Reading a nanobody interface with a glycine N-acyltransferase-like protein

The starting design was a nanobody (VHH) modelled against a glycine N-acyltransferase-like protein from Haliotis, possibly a single domain of it. All structures and binding effects here are model predictions, and experiments might show something different.

Target sequence: MFLIPLRPIPEGFKMTGLKPEQAAVVNSLWKYNDDKHSEIYIQDIIGKLPSCCLYDADGAMVGFALNYHYGAVGMLHVLAEHRGKGYAKVIMSHLASLCLQQCDEVFVLPDEENVASIKLHEDIGFKQVPDSKRVALVVE

Starting nanobody: EVQLVESGGGLVQTGDSLRLSCAASGSTLGNHLIAWFRQAPGKQRELVARVEGKDSPGYADFAKVRFTISRDTAKQTVYLQMSSLRPEDTAVYYCAVIKDPGAYWGQGTQVTVSS

Co-folded model of the target and the binder:
Amino acid sequence: MFLIPLRPIPEGFKMTGLKPEQAAVVNSLWKYNDDKHSEIYIQDIIGKLPSCCLYDADGAMVGFALNYHYGAVGMLHVLAEHRGKGYAKVIMSHLASLCLQQCDEVFVLPDEENVASIKLHEDIGFKQVPDSKRVALVVE
Amino acid sequence: EVQLVESGGGLVQTGDSLRLSCAASGSTLGNHLIAWFRQAPGKQRELVARVEGKDSPGYADFAKVRFTISRDTAKQTVYLQMSSLRPEDTAVYYCAVIKDPGAYWGQGTQVTVSS
Repeated sequence: MFLIPLRPIPEGFKMTGLKPEQAAVVNSLWKYNDDKHSEIYIQDIIGKLPSCCLYDADGAMVGFALNYHYGAVGMLHVLAEHRGKGYAKVIMSHLASLCLQQCDEVFVLPDEENVASIKLHEDIGFKQVPDSKRVALVVE
Repeated sequence: EVQLVESGGGLVQTGDSLRLSCAASGSTLGNHLIAWFRQAPGKQRELVARVEGKDSPGYADFAKVRFTISRDTAKQTVYLQMSSLRPEDTAVYYCAVIKDPGAYWGQGTQVTVSS
């Protein structure tokens, strides 16, 4: 029995891992990018750790998420024209399920003021860690 | 598969304008994310501009005022209009498209801005 309810991939859409040649574009969409090191970092983690990229029926990117080197999942991004349609939950539930195949638990570290992110992860089965020094949510 | 070919680069003077073109073939591109990047010698490549679907374009800070990205879907071509060029804009300019299963990059076009 898996612990996270997968949100179904919409008809005609496709989910795959990110590819290293996408790292520059992913980096350009990451709010914490820098000019020198963040693209190399993103390329490296795409090559080594689980990720999800959702494509529409025409093969155009809808959004993505990936796993950081320290074990959290994140860098969740849905392109502007696709927001408000539940695709973030599709992406994150699939990434978490993929990560749980290899690990006993999966966690996220949203900014404490990002109520929308906290609610999104709770809706797909993450639970806040009590008494933590920073906001963390875990699914097992 | 998608093949991308950039053109329009060259040697120009400070203050000049150039229009770069990125022609796509092999597959029809509609809503796909398309971007211009540049890479100066000894530097990491950096975003210049992107268009994604029908949304407003995104620009790097250095490009917001002086550069304009546009797309002509009928011609399968993306343009980068560069105005008020400076020596710092000297670089190879690449276009890229994100399409399942990955990304496709052109071979680049050299822009050299002399003082």

Residues are numbered sequentially along each chain, not by an antibody scheme. The nanobody's CDR3 lay between the target's helix at Glu21–Val25 and its loop at Asp58–Met61. CDR1 touched that loop too, and CDR2 reached the target's Leu29, Ala80 and Glu81. Framework residues also covered the helix, and the binder's Arg45 formed a salt bridge with the target's Glu39. Each step was compared with the parent sequence, the best design up to that point.

1. The first mutation was Gly102→Ala in CDR3, where the glycine backbone hydrogen-bonded to the target's Gln22. It was expected to hurt badly, and the parent was kept. No reliable binding arrangement emerged. Even a methyl group may have crowded the helix or restricted a backbone shape that glycine allowed.

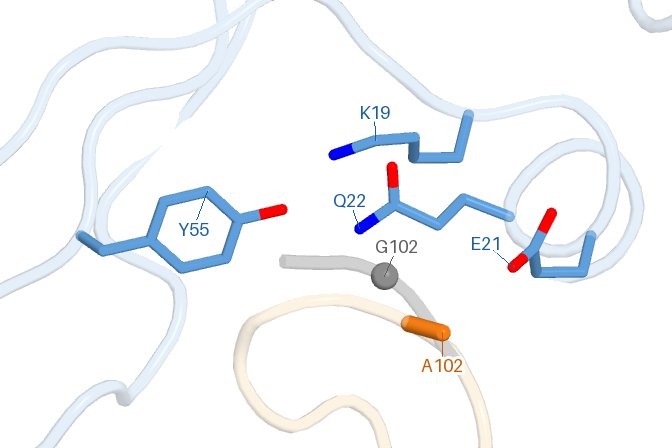
Gly102→Ala near the target's Glu21 and Gln22, with the old side chain gray, the new one orange and target residues blue. In every panel, a dashed line is a polar contact in that particular model; some don't hold up in repeat predictions, and the text doesn't count them.

2. Gly102→Tyr put an aromatic ring at the same Gln22 contact. This too was expected to hurt greatly and was dropped. Tyrosine only grazed the target's Glu21 and Gln22. The binder's Pro101 took over bonding to Gln22, while its Trp105 lost a hydrogen bond to the Glu21 backbone, suggesting that the loop shifted to accommodate a side chain.

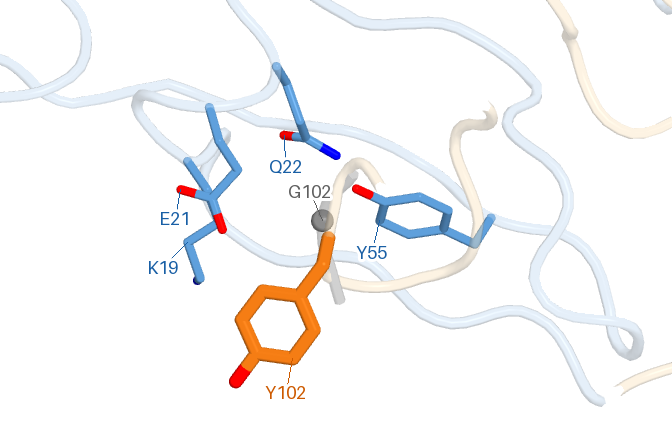
Gly102→Tyr beside the target's Lys19, Glu21, Gln22 and Tyr55.

3. Gly53→Leu changed a CDR2 residue that only brushed the target's Glu81. The mutation was expected to hurt severely and was discarded. The complex could not be modelled with confidence. So faint a contact does not explain this, though the loop may have needed glycine's flexibility.

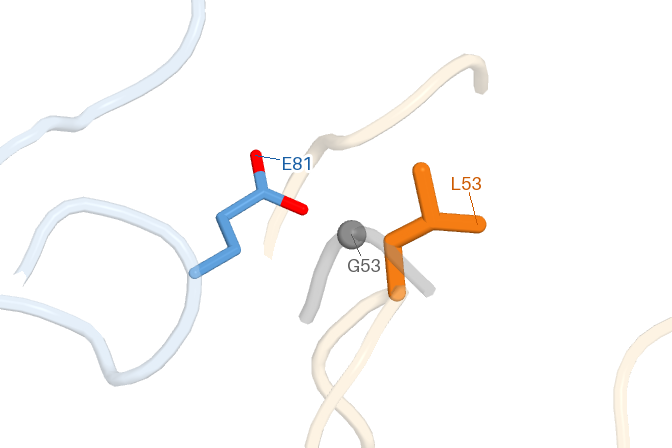
Gly53→Leu near the target's Glu81.

4. Arg50→Lys altered a CDR2 side chain resting against the target's Leu29. Little change was expected, so the parent stayed. Lysine made the same contact, probably because both residues offer a long aliphatic stem.

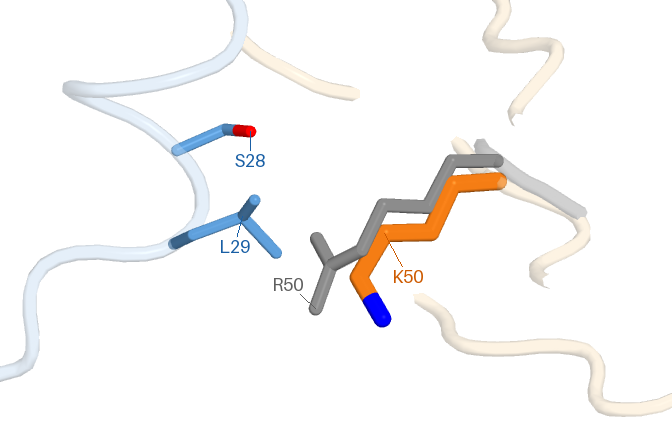
Arg50→Lys beside the target's Ser28 and Leu29.

5. Lys99→Arg replaced a CDR3 residue hydrogen-bonded to the backbone of the target's Asp58. It was expected to hurt and was not kept. Arginine preserved that bond, and the binder's Leu33 gained contact with the target's Leu29. However, the binder's His32 stopped packing against Asp58, and its Trp105 lost the bond to Glu21. The larger charged group may have nudged the interface out of register.

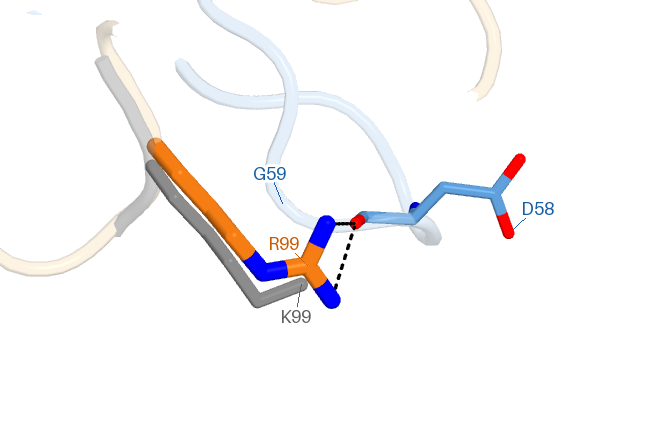
Lys99→Arg beside the target's Asp58 and Gly59.

6. Lys99→Glu reversed the charge at that same Asp58 contact. Expected to hurt far more, it was also dropped. No dependable complex was predicted. Glutamate cannot normally donate a side-chain hydrogen bond, and the target's acidic loop plausibly repelled it.

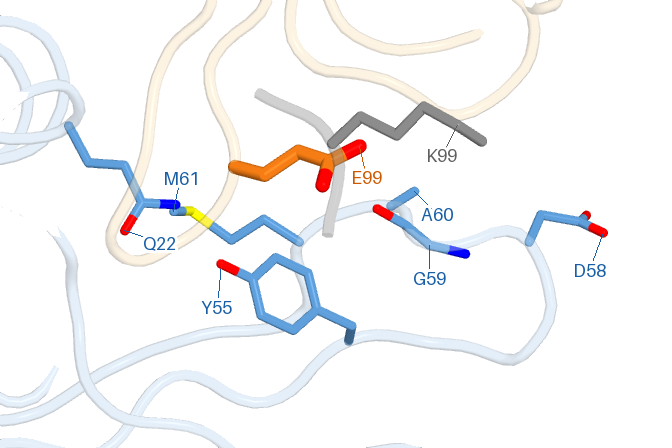
Lys99→Glu laid onto the parent's pose, near the target's Asp58, Gly59 and Ala60.

7. Ala103→Val enlarged a CDR3 residue nestled against the target's Glu21 and Gln22. This was expected to hurt heavily, leaving the parent in place. The binder's position became uncertain, perhaps because a branched side chain did not fit so close to the helix.

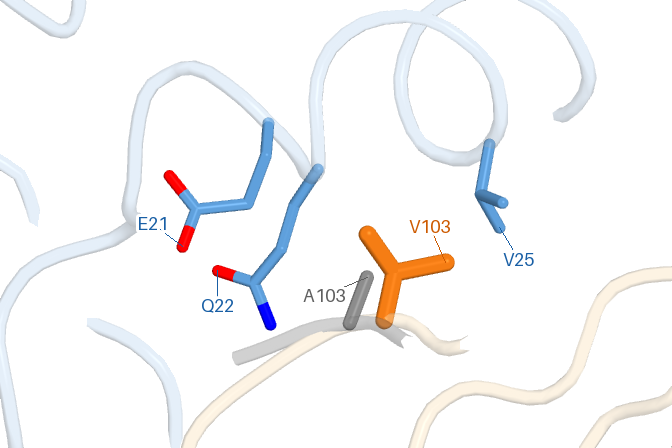
Ala103→Val beside the target's Glu21, Gln22 and Val25.

8. This step combined Leu33→Ile, Gly53→Thr, Lys99→Pro and Gly102→Leu. On the target, the old residues respectively packed against Val25 and Leu79, brushed Glu81, bonded to Asp58 and bonded to Gln22. The set was expected to hurt badly and was abandoned. It gave no convincing complex. Both glycines had already proved sensitive, but no single mutation could be blamed.

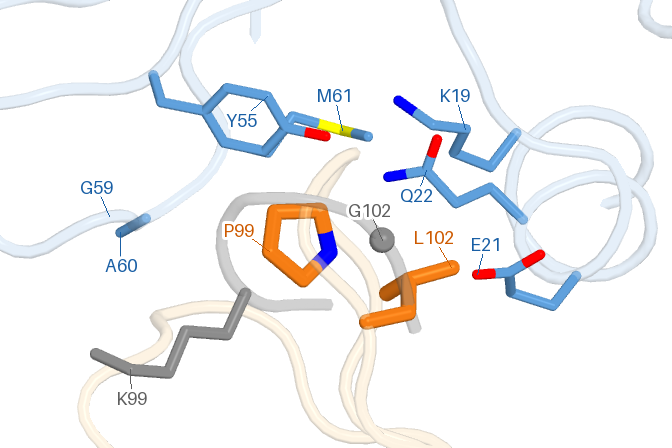
Gly102→Leu and Lys99→Pro laid onto the parent's pose, near the target's Gln22, Tyr55 and Gly59.

9. Arg50→Asn, Pro101→Tyr, Gly102→Ala and Ala103→Leu came together. On the target, the arginine had touched Leu29, the proline had grazed Lys19, Gln22 and Tyr55, and the other two had met the helix around Gln22. The combination was expected to hurt greatly, and the parent remained. No trustworthy arrangement appeared. Gly102→Ala had been damaging alone, so little could be learned about its companions.

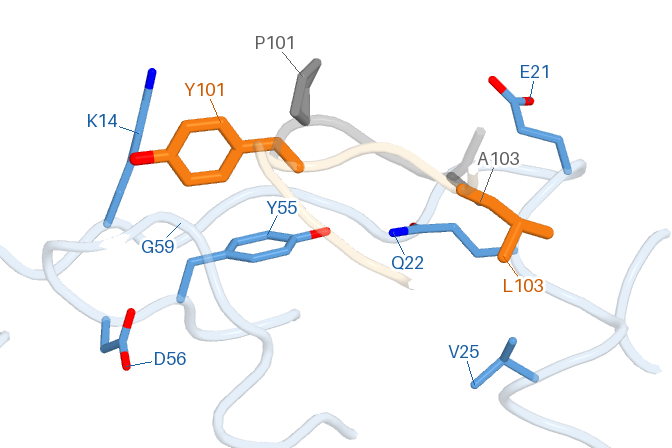
Pro101→Tyr and Ala103→Leu near the target's Glu21, Gln22, Val25 and Tyr55.

10. Asp100→Asn neutralized a CDR3 residue that formed a salt bridge with the target's Lys14, packed against Tyr55 and Gly59, and bonded backbone to backbone with Gly59. The mutation was expected to help, and the variant became the parent. Asparagine kept the Tyr55 and Gly59 contacts, though the salt bridge and the binder's Lys99 bond to Asp58 disappeared. Removing negative charge near an acidic loop may have outweighed those losses.

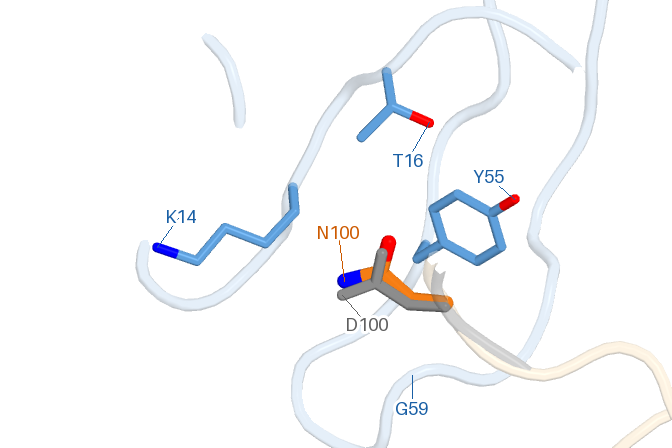
Asp100→Asn beside the target's Lys14, Tyr55 and Gly59.

11. Asn31→Arg in CDR1 accompanied Asp55→Ser in CDR2. The asparagine had skimmed the target's Ala60 and Glu81. The aspartate had packed against the target's Ala80 and bonded to the Glu81 backbone, close to that residue's negative charge. Together they were expected to help, and both were carried forward. Arginine formed a salt bridge with Glu81, serine touched the target only lightly, and the binder's Lys99 regained its bond. Added attraction, relieved repulsion or both could account for the gain.

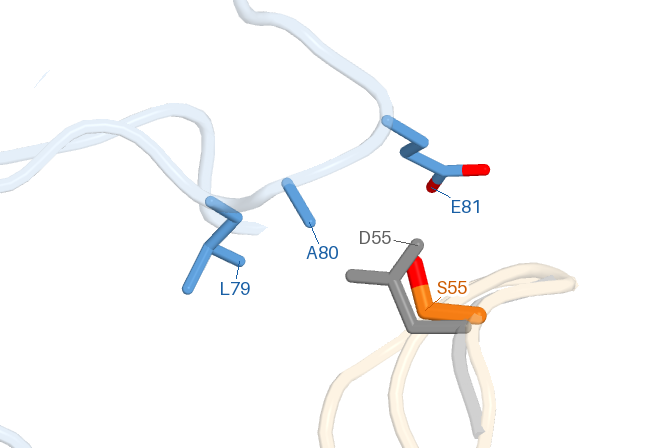
Asp55→Ser near the target's Leu79, Ala80 and Glu81.

12. Next came Leu33→Ser, Gly53→Ser, Ser55→Leu and Pro101→Leu. The leucine had packed against the target's Val25 and Leu79. The rest had made only glancing contacts, the CDR2 pair around the target's Glu81 and the proline around its Tyr55. The group was expected to hurt severely and was dropped. Its placement was unreliable. Lost hydrophobic packing and altered loop shapes were both possible causes.

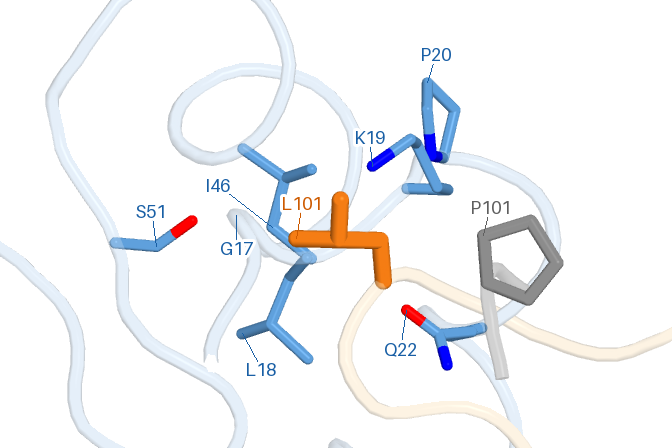
Pro101→Leu laid onto the parent's pose, near the target's Leu18, Lys19 and Gln22.

13. Lys54→His and Ala103→Lys changed residues that, respectively, bonded through the backbone to the target's Glu81 and packed against its Glu21 and Gln22. The pair was expected to hurt badly, so neither was retained. No confident complex resulted. Crowding at binder position 103 would fit step 7, although the histidine may also have mattered.

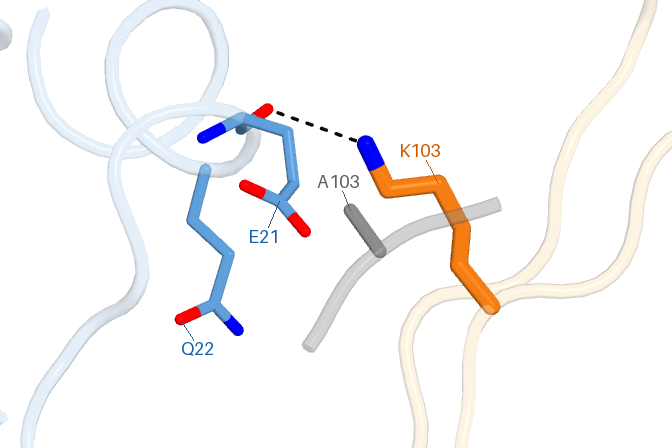
Ala103→Lys beside the target's Glu21 and Gln22.

14. This step joined Ile34→Val, Ser56→Thr, Pro57→Ile and Asn100→Ala. Only the asparagine had steady contacts, with the target's Tyr55 and Gly59. These mutations were expected to help and all entered the parent sequence. Alanine preserved those contacts, and threonine brushed the target's Ala80 and Glu81. The binder's Pro101 gained a backbone hydrogen bond to Tyr55, while its Lys99 again lost the Asp58 bond. Position 100 apparently needed no polar side chain, but the gain could not be assigned to one mutation.

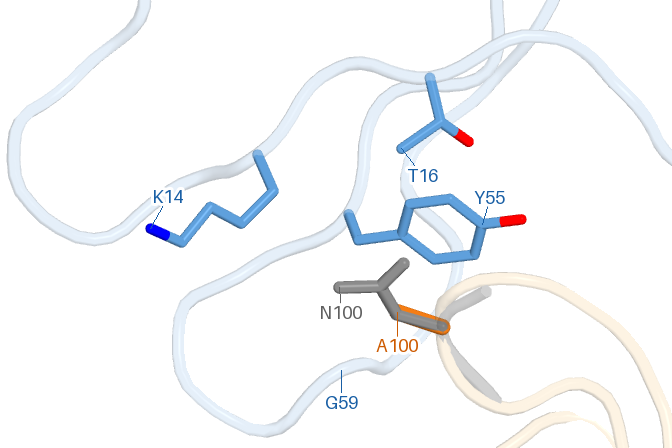
Asn100→Ala beside the target's Lys14, Tyr55 and Gly59.

15. His32→Gly was paired with Ser55→Pro. The histidine had packed against the target's Asp58 and Ala60 and bonded to the Asp58 backbone, while the serine backbone now bonded to Glu81. The step was expected to hurt greatly and was discarded. Glycine scarcely reached Ala60, and proline, which lacks a backbone NH, made no steady contact. The binder's Lys54 and Pro101 also lost their hydrogen bonds, which renewed contacts from Lys99 apparently could not offset.

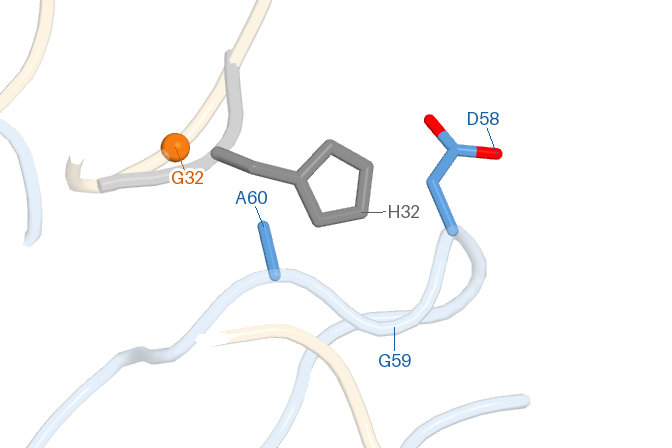
His32→Gly beside the target's Asp58, Gly59 and Ala60.

16. Arg31→Tyr and Arg50→Leu removed positive charges. By now Arg31 only grazed the target's Asp56 and Ala60, whereas Arg50 packed against its Leu29 and bonded to the Ser28 backbone. The pair was expected to hurt heavily, and the parent stood. Tyrosine made no steady contact and leucine hardly reached Leu29, although the binder's His32 and Glu52 gained bonds to the target's Gly59 and Ala80. Lost reach or lost charge may have been responsible.

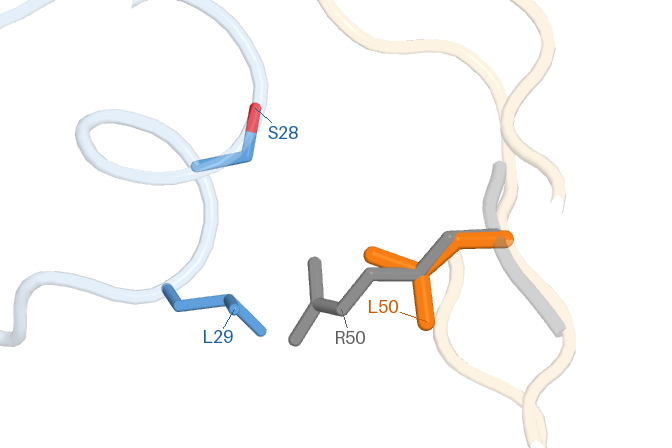
Arg50→Leu beside the target's Ser28 and Leu29.

17. Pro101→Arg replaced the CDR3 residue whose backbone bonded to the target's Tyr55. It was expected to hurt badly and was not adopted. The model found no reliable complex. Proline may have held the loop in shape, and arginine would also have brought positive charge near the target's Lys19.

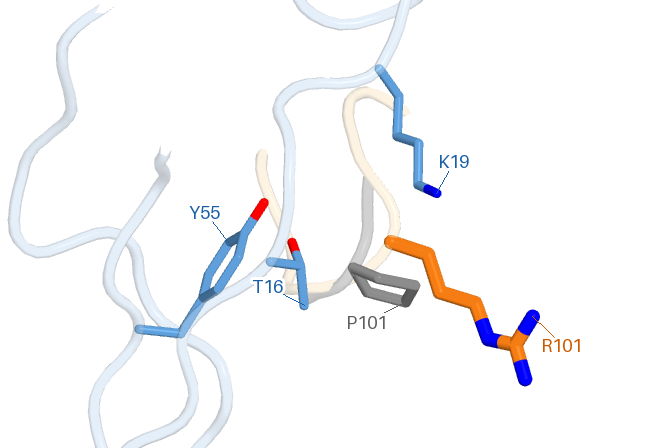
Pro101→Arg laid onto the parent's pose, near the target's Thr16, Lys19 and Tyr55.

The best design was the one from step 14, carrying Asn31→Arg, Ile34→Val, Asp55→Ser, Ser56→Thr, Pro57→Ile and Asp100→Ala. It ranked far above the start, with a confidently predicted interface.

Final nanobody: EVQLVESGGGLVQTGDSLRLSCAASGSTLGRHLVAWFRQAPGKQRELVARVEGKSTIGYADFAKVRFTISRDTAKQTVYLQMSSLRPEDTAVYYCAVIKAPGAYWGQGTQVTVSS

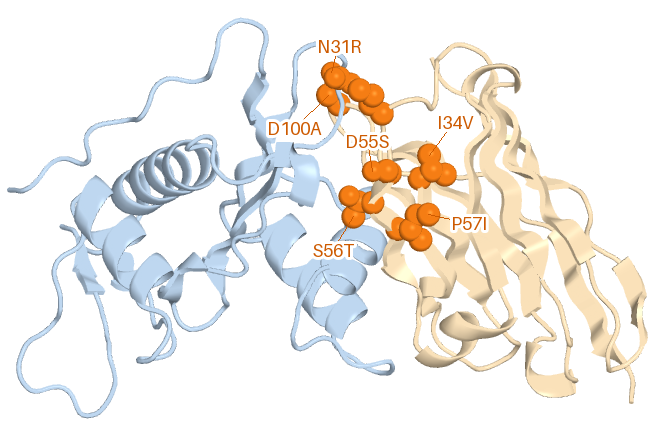
The whole final complex, with the target pale blue, the binder pale orange and side chains that differ from the start as orange spheres.

Overall, the predictions favored a compact CDR3, with Pro101, Gly102 and Ala103 fitted against the target's Tyr55, Gln22 and Glu21, and a small neutral residue at binder position 100 bonding to the target's Gly59. The binder's hydrophobic Leu33, Phe37, Ile98 and Trp105 covered the helix around the target's Ala24 and Val25, though none was tested alone. The best designs also kept His32 against the target's Asp58, a long basic side chain at position 50 against its Leu29, and CDR2 backbone bonds to its Glu81. The predictions argued against enlarging the binder's Gly53, Gly102 or Ala103, and against negative charge facing the target's Asp58 loop and probably its Glu81. Individual salt bridges seemed less important than close fit: those made by binder positions 31 and 100 were both absent from the best design.